Side-chain replacements in a minibinder for an Lrp/AsnC family regulator

The target was an Lrp/AsnC family transcriptional regulator from Thalassospira, possibly a single domain of it: MIVKTVAVVDPALVGRPLKAVINLEFHRHGNQYRQDFITKTRQLAAVRQCYIVTGEVTGVLILHMQDMAEYTALCETLFDADENIVWYRTYIVTETLKDEAVIGV

The starting design was a minibinder of 86 residues: PSPQDVRDVRKFLKKHIDADILARFSDDVLRQIFEAAERGDHAEIQRLLREASGGLISEASVWLHSVNLVAHAERVAERKAAAANN

Here is the predicted structure of the unmutated complex.
């Protein structure tokens, strides 16, 4: 039986296949209390989007990563060491139904 | 693992697991979890998490927590090695 050629693809050729959504809560609100976090998110290529939102959570991030090792290193850098982050929750994306970077007119 | 290691893993898990679920975890269970994490034993971590939480943590989250806990144990080992060199 032959699977498609892409099915035996070298993982390095798939790019950053690991996508995750992060929800988090900050303890203290306002940009003056999260400057280090903002700086780090802007410097890390894996962080594709970062939002401050209304509701029960304070922030939402969209991450695109190579693998779980990158994920755990990113969590250490962004979340685990930050005392202003009360908690975070990770949702590993299993299927992307729509993802458009350019808004049509 | 030392009593400090148990306090550290509890503090680490406070960022990941709901407080009412984490309250079910005895210090002895946390010690066993950290020991398994030091060995990289994902299956044992997952078993301990299922039992201690009484099934309140989804299987996908149990798996993710085991990954996070092994990474945490590796970082703790690195900090201990760095401290011993000072």

The site on the target combined helical residues (M68, Y71, T72, C75, E76, F79 and D80), a strand running from V86 to T90, and the loop residues D82 and I85. Every structure and outcome described here came from computational prediction, and none was measured. Each candidate carried one or more replacements in the binder and was compared with the parent sequence, meaning the best design up to that point.

The first candidate, K15R in helix 1, scored below the starting design. Neither could be placed reliably on the target, so no contact explained the difference.

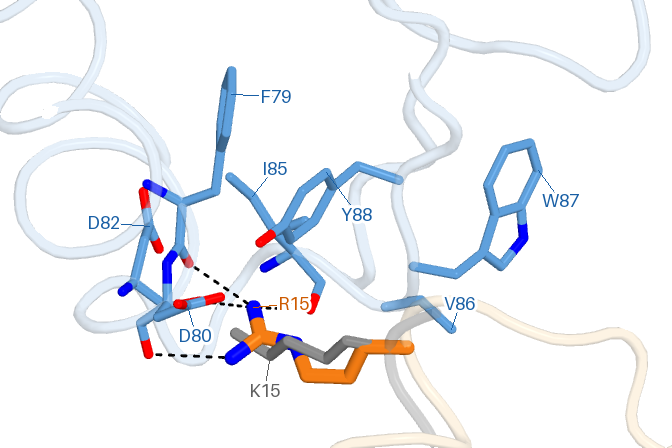
K15R is shown with target F79, D80, D82 and I85 to Y88, with the old side chain in gray, the new one in orange and target residues in blue. In every panel, a dashed line is a polar contact in that particular model; the discussion ignores those that don't recur across predictions.

N68Y, in helix 5, was predicted to impair binding. It exchanged a small amide for a large aromatic ring, but the binder's placement remained uncertain and the cause could not be traced.

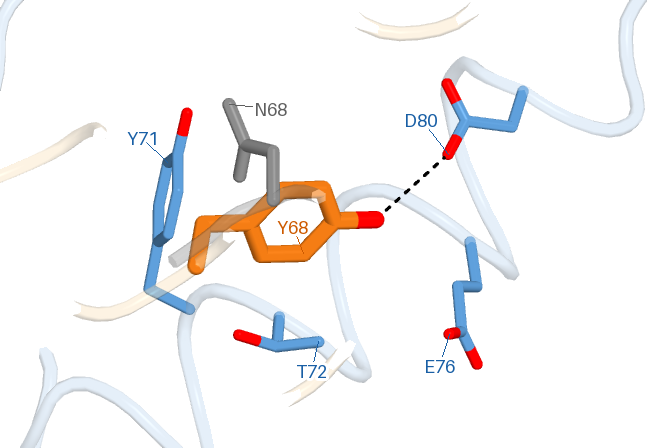
N68Y is shown with target Y71, T72, E76 and D80.

The double replacement K14Y/V67A was expected to hurt. With no dependable model of the complex and two changes at once, neither could be blamed individually. The starting design remained the parent sequence.

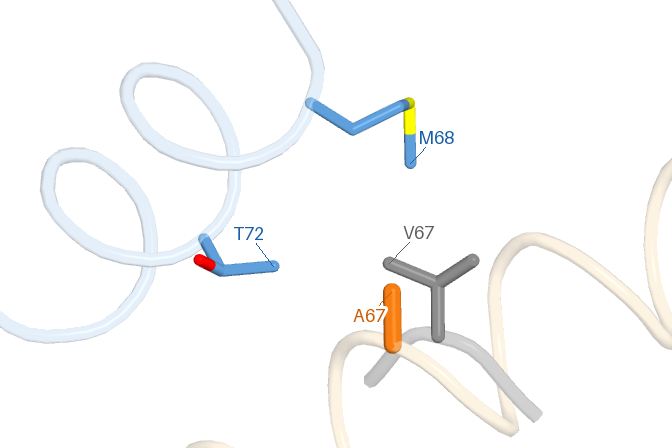
V67A is shown beside target M68 and T72.

H16R, in helix 1, was predicted to improve binding. The binder now took up a well-defined position, in which R16 formed a salt bridge with target D80 and both hydrogen-bonded to and lay against target Y88. Arginine probably suited this spot because its long side chain can rest on an aromatic ring while its charged tip reaches a carboxylate. H16R was carried forward.

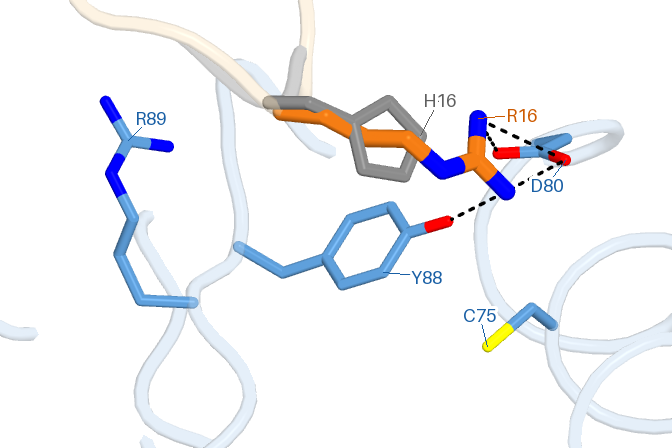
H16R is shown with target C75, D80, Y88 and R89.

S61Q, in helix 5, scored far above the new parent sequence. The serine had made no consistent contact with the target, whereas the glutamine hydrogen-bonded to the backbone of target T90. Its extra length apparently brought a polar group within reach of the strand. This replacement was also kept.

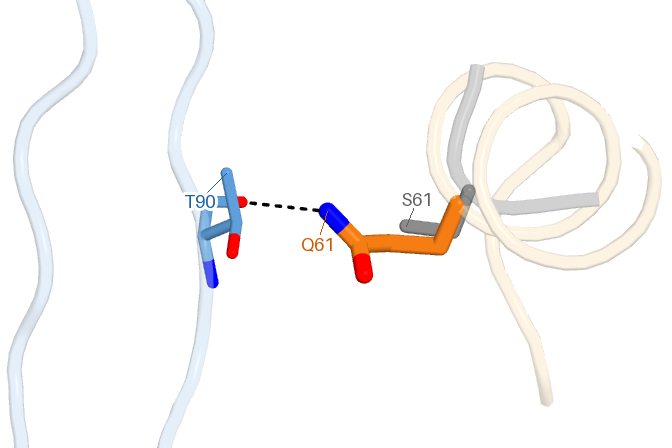
S61Q is shown beside target T90.

R16L was predicted to impair binding. Leucine still rested against target Y88, but the hydrogen bond to that residue and the salt bridge with target D80 were gone. Binder F12 gained a contact with D80, which evidently did not make up for the lost polar interactions.

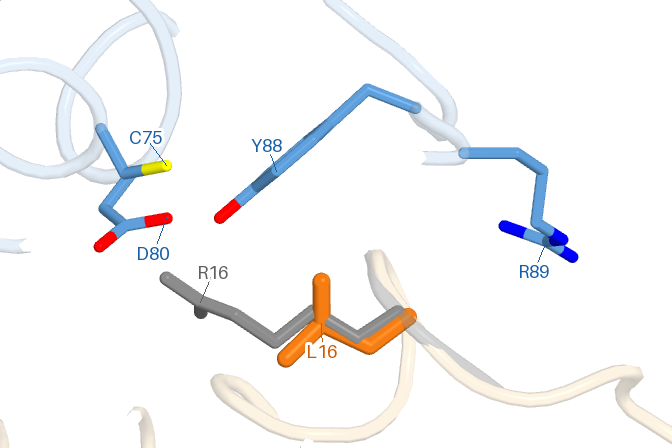
R16L is shown with target C75, D80, Y88 and R89.

The K15S candidate scored far below the parent sequence. In the parent, K15 hydrogen-bonded to the backbone of target F79, D80, D82 and I85 and lay along target Y88, while its own backbone bonded to target Y88 and R89. With serine, the binder no longer had a reliable placement. A lysine's ammonium group can engage several backbone carbonyls where a helix ends, and serine was probably too short to provide such an anchor, besides lacking the charge.

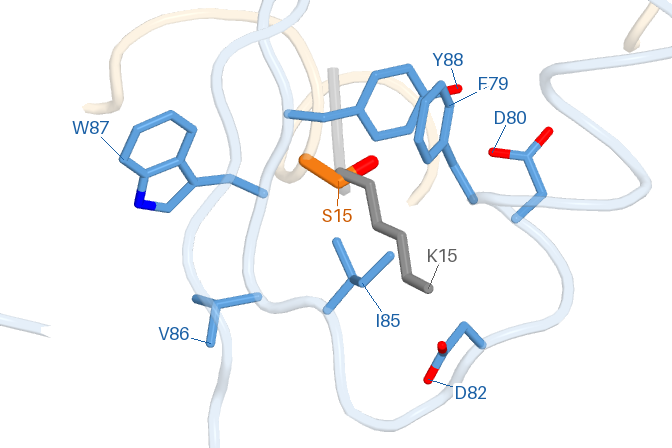
K15S is shown with target F79, D80, D82 and I85 to Y88.

N68L was expected to hurt considerably. The asparagine had only grazed target Y71 and T72, and leucine packed against target M68 and Y71. Elsewhere, however, binder W63 lost its contact with target M68, binder L64 lost target Y71, and binder K15 lost its hydrogen bond to the backbone of target D80. The leucine seemed to compete for surface that its neighbors already covered, a reminder to check the whole interface before valuing a new contact.

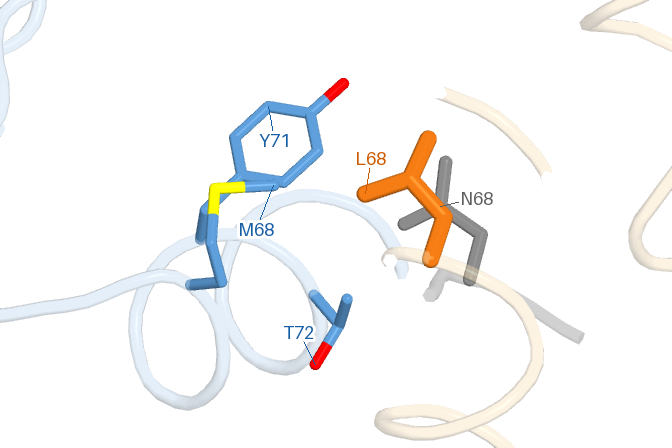
N68L is shown with target M68, Y71 and T72.

R16I scored below the parent sequence. Like leucine, isoleucine preserved the packing against target Y88 but gave up the hydrogen bond and the salt bridge, and binder F12 again met target D80. Together, the two candidates suggested that hydrophobic contact supplied only part of what arginine offered.

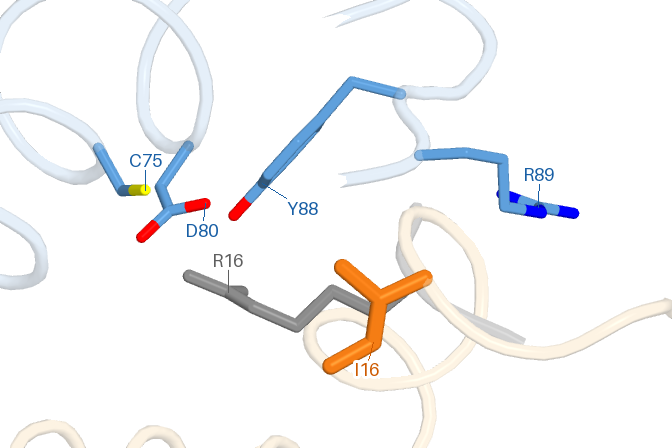
R16I is shown with target C75, D80, Y88 and R89.

Q61Y was predicted to impair binding severely. Tyrosine hydrogen-bonded to the backbone of target T90, as glutamine had, so the contacts did not explain the drop. The rigid ring may have been harder to accommodate than a slim, flexible amide.

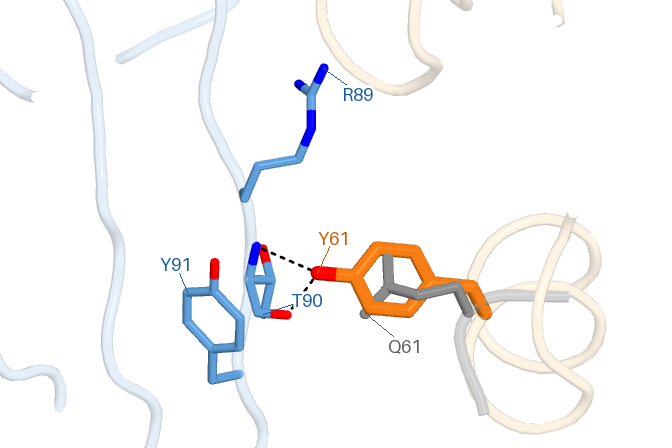
Q61Y is shown with target R89, T90 and Y91.

Farther along helix 5, R75Y scored far below the parent sequence. Arginine had formed a salt bridge with target E76, hydrogen-bonded to target T72 and packed against target T72 and A73. Tyrosine merely brushed E76, although binder K15 picked up a contact with target W87. Losing the charge pair and the contacts around it was the likely cost.

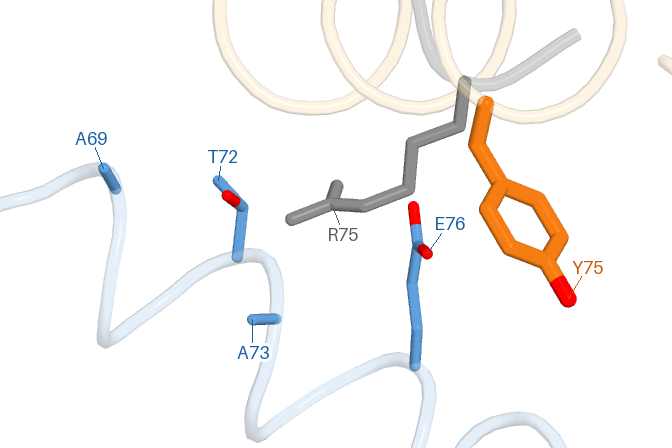
R75Y is shown with target A69, T72, A73 and E76.

N68S/E78R, both in helix 5, was expected to help. Serine, like the asparagine before it, made only glancing contact with target Y71 and T72, and neither residue at binder position 78 engaged the target steadily. The contacts thus offered no clear reason. A smaller residue at 68 might have eased crowding, or the charge reversal at 78 might have suited the acidic target helix, but neither replacement was tried alone. Both entered the parent sequence.

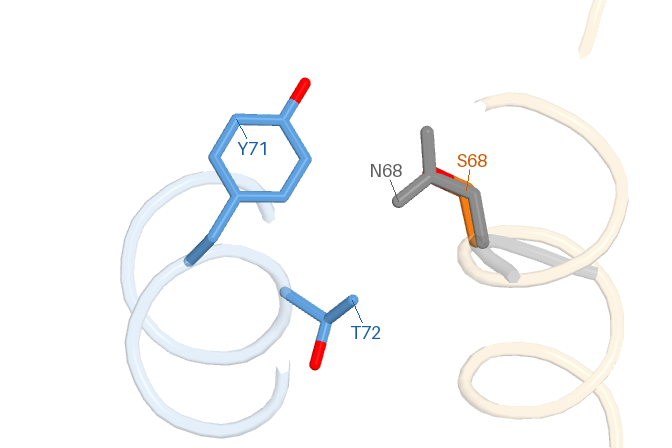
N68S is shown beside target Y71 and T72.

R75L scored below this updated parent. Arginine had lain against target E76 and formed a salt bridge with it, whereas leucine settled on target A73. The binder gained contacts from K15 to target D80 and from L64 to target I92, plus a hydrogen bond from H72 to target E76, while its W63 lost touch with target M68. The gains apparently counted for less than the salt bridge and packing that were given up.

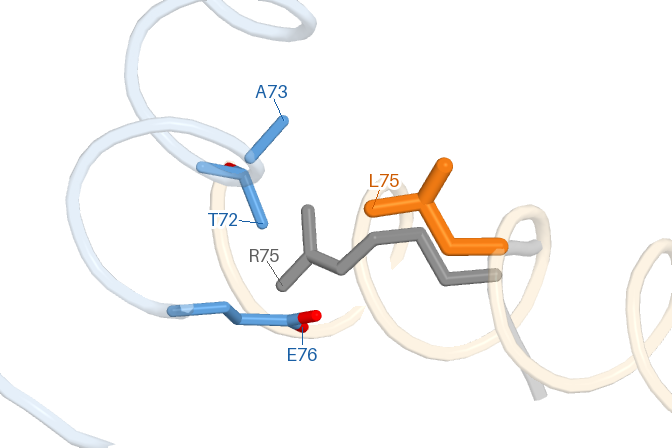
R75L is shown with target T72, A73 and E76, with the old binder superimposed on the new pose.

V67I scored about level with the parent sequence. Both side chains packed against target M68, suggesting that there was room for the extra carbon but little to gain from it. Valine was retained.

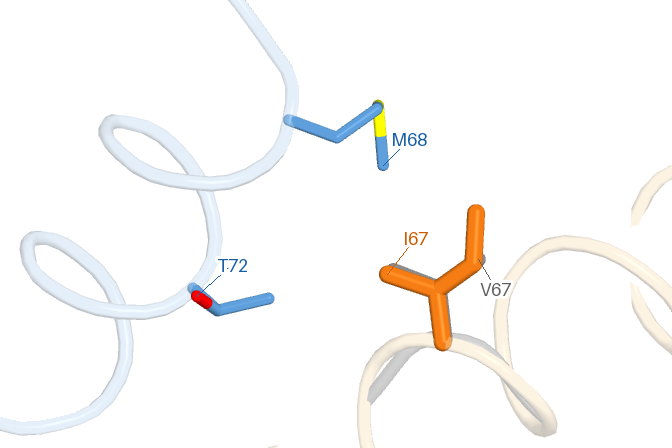
V67I is shown beside target M68 and T72.

L64H was predicted to impair binding greatly. Leucine had spanned target Y71 in the helix and target T90 in the strand, and histidine kept only the T90 contact. A flat, polar imidazole was probably a poor substitute for an aliphatic side chain next to the tyrosine ring.

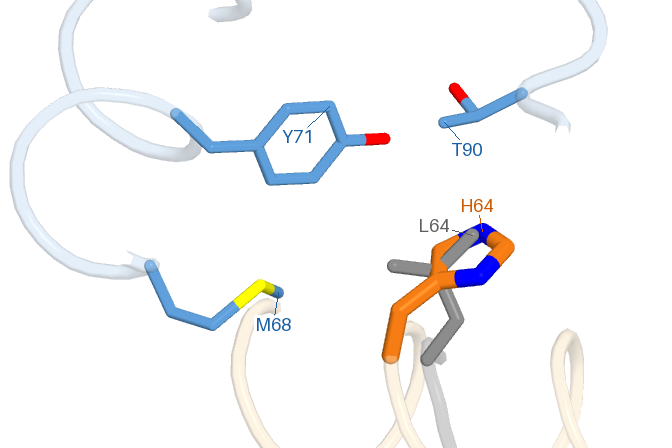
L64H is shown with target M68, Y71 and T90.

The K14F/R75Q candidate was expected to hurt. K14 had lightly touched target V86, and phenylalanine found no lasting partner. At position 75, glutamine reduced the salt bridge and packing with target E76 to a faint contact. Loss of that charge pair would fit the other results at 75, although a contribution from K14F could not be excluded.

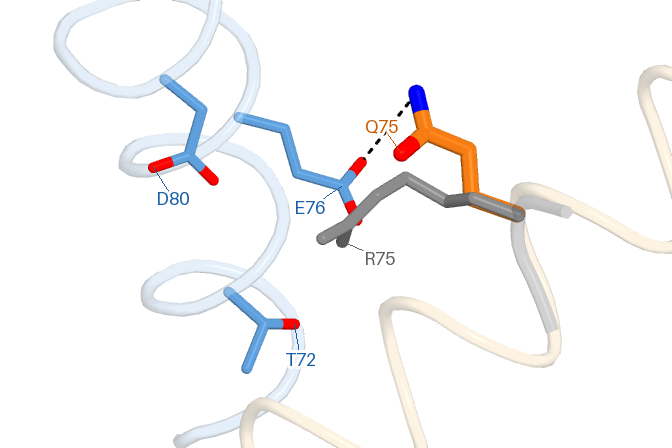
R75Q is shown with target T72, E76 and D80.

K15R, this time made in the current parent sequence, scored below it. Arginine reproduced the lysine's hydrogen bonds to the backbone of target F79, D80, D82 and I85, kept the contacts with target Y88 and R89, and added packing against D80. Nothing in these contacts accounted for the decline. Possibly the compact tip of lysine fitted the cluster of carbonyls better than a broad guanidinium group did.

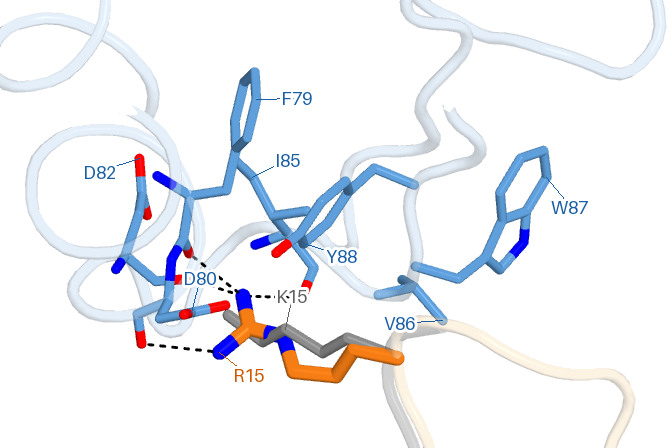
K15R is shown with target F79, D80, D82 and I85 to Y88.

The best design overall carried H16R/S61Q/N68S/E78R, scored far above the start and had a confidently predicted interface. Its sequence was: PSPQDVRDVRKFLKKRIDADILARFSDDVLRQIFEAAERGDHAEIQRLLREASGGLISEAQVWLHSVSLVAHAERVARRKAAAANN

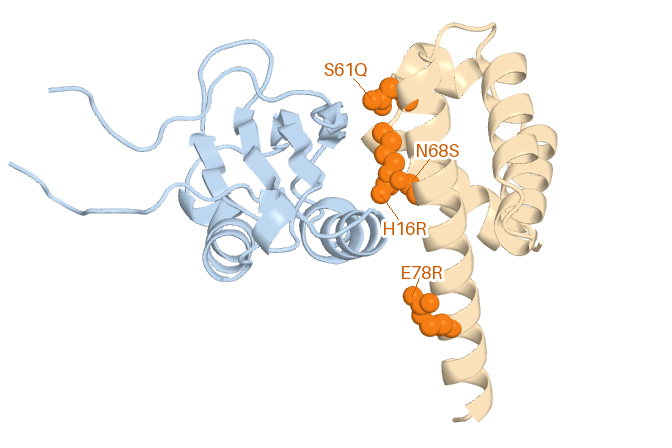
The whole final complex is shown with the target in pale blue, the binder in pale orange and the side chains that differ from the start as orange spheres.

Against this target, the predictions favored a binder with two contact regions. On helix 1, they favored lysine at 15, reaching the target backbone at F79, D80, D82 and I85, and arginine at 16, engaging target D80 and Y88. Binder D18, in the following loop, added a salt bridge with target R89, though it was never varied.

On helix 5, the predictions favored a hydrophobic middle flanked by long polar side chains. Glutamine at 61 reached the backbone of target T90, and arginine at 75 paired with target E76. Between them, leucine at 64 covered target Y71 and T90, and either valine or isoleucine at 67 met target M68. Binder W63 and A71, both untested, rested on target M68 and T72 respectively. Position 68 did best with a small polar residue.

The predictions disfavored exchanging the lysine at 15, even for arginine, and trading the arginines at 16 and 75 for uncharged side chains. They also argued against tyrosine at 61, histidine at 64 and bulky hydrophobic residues at 68.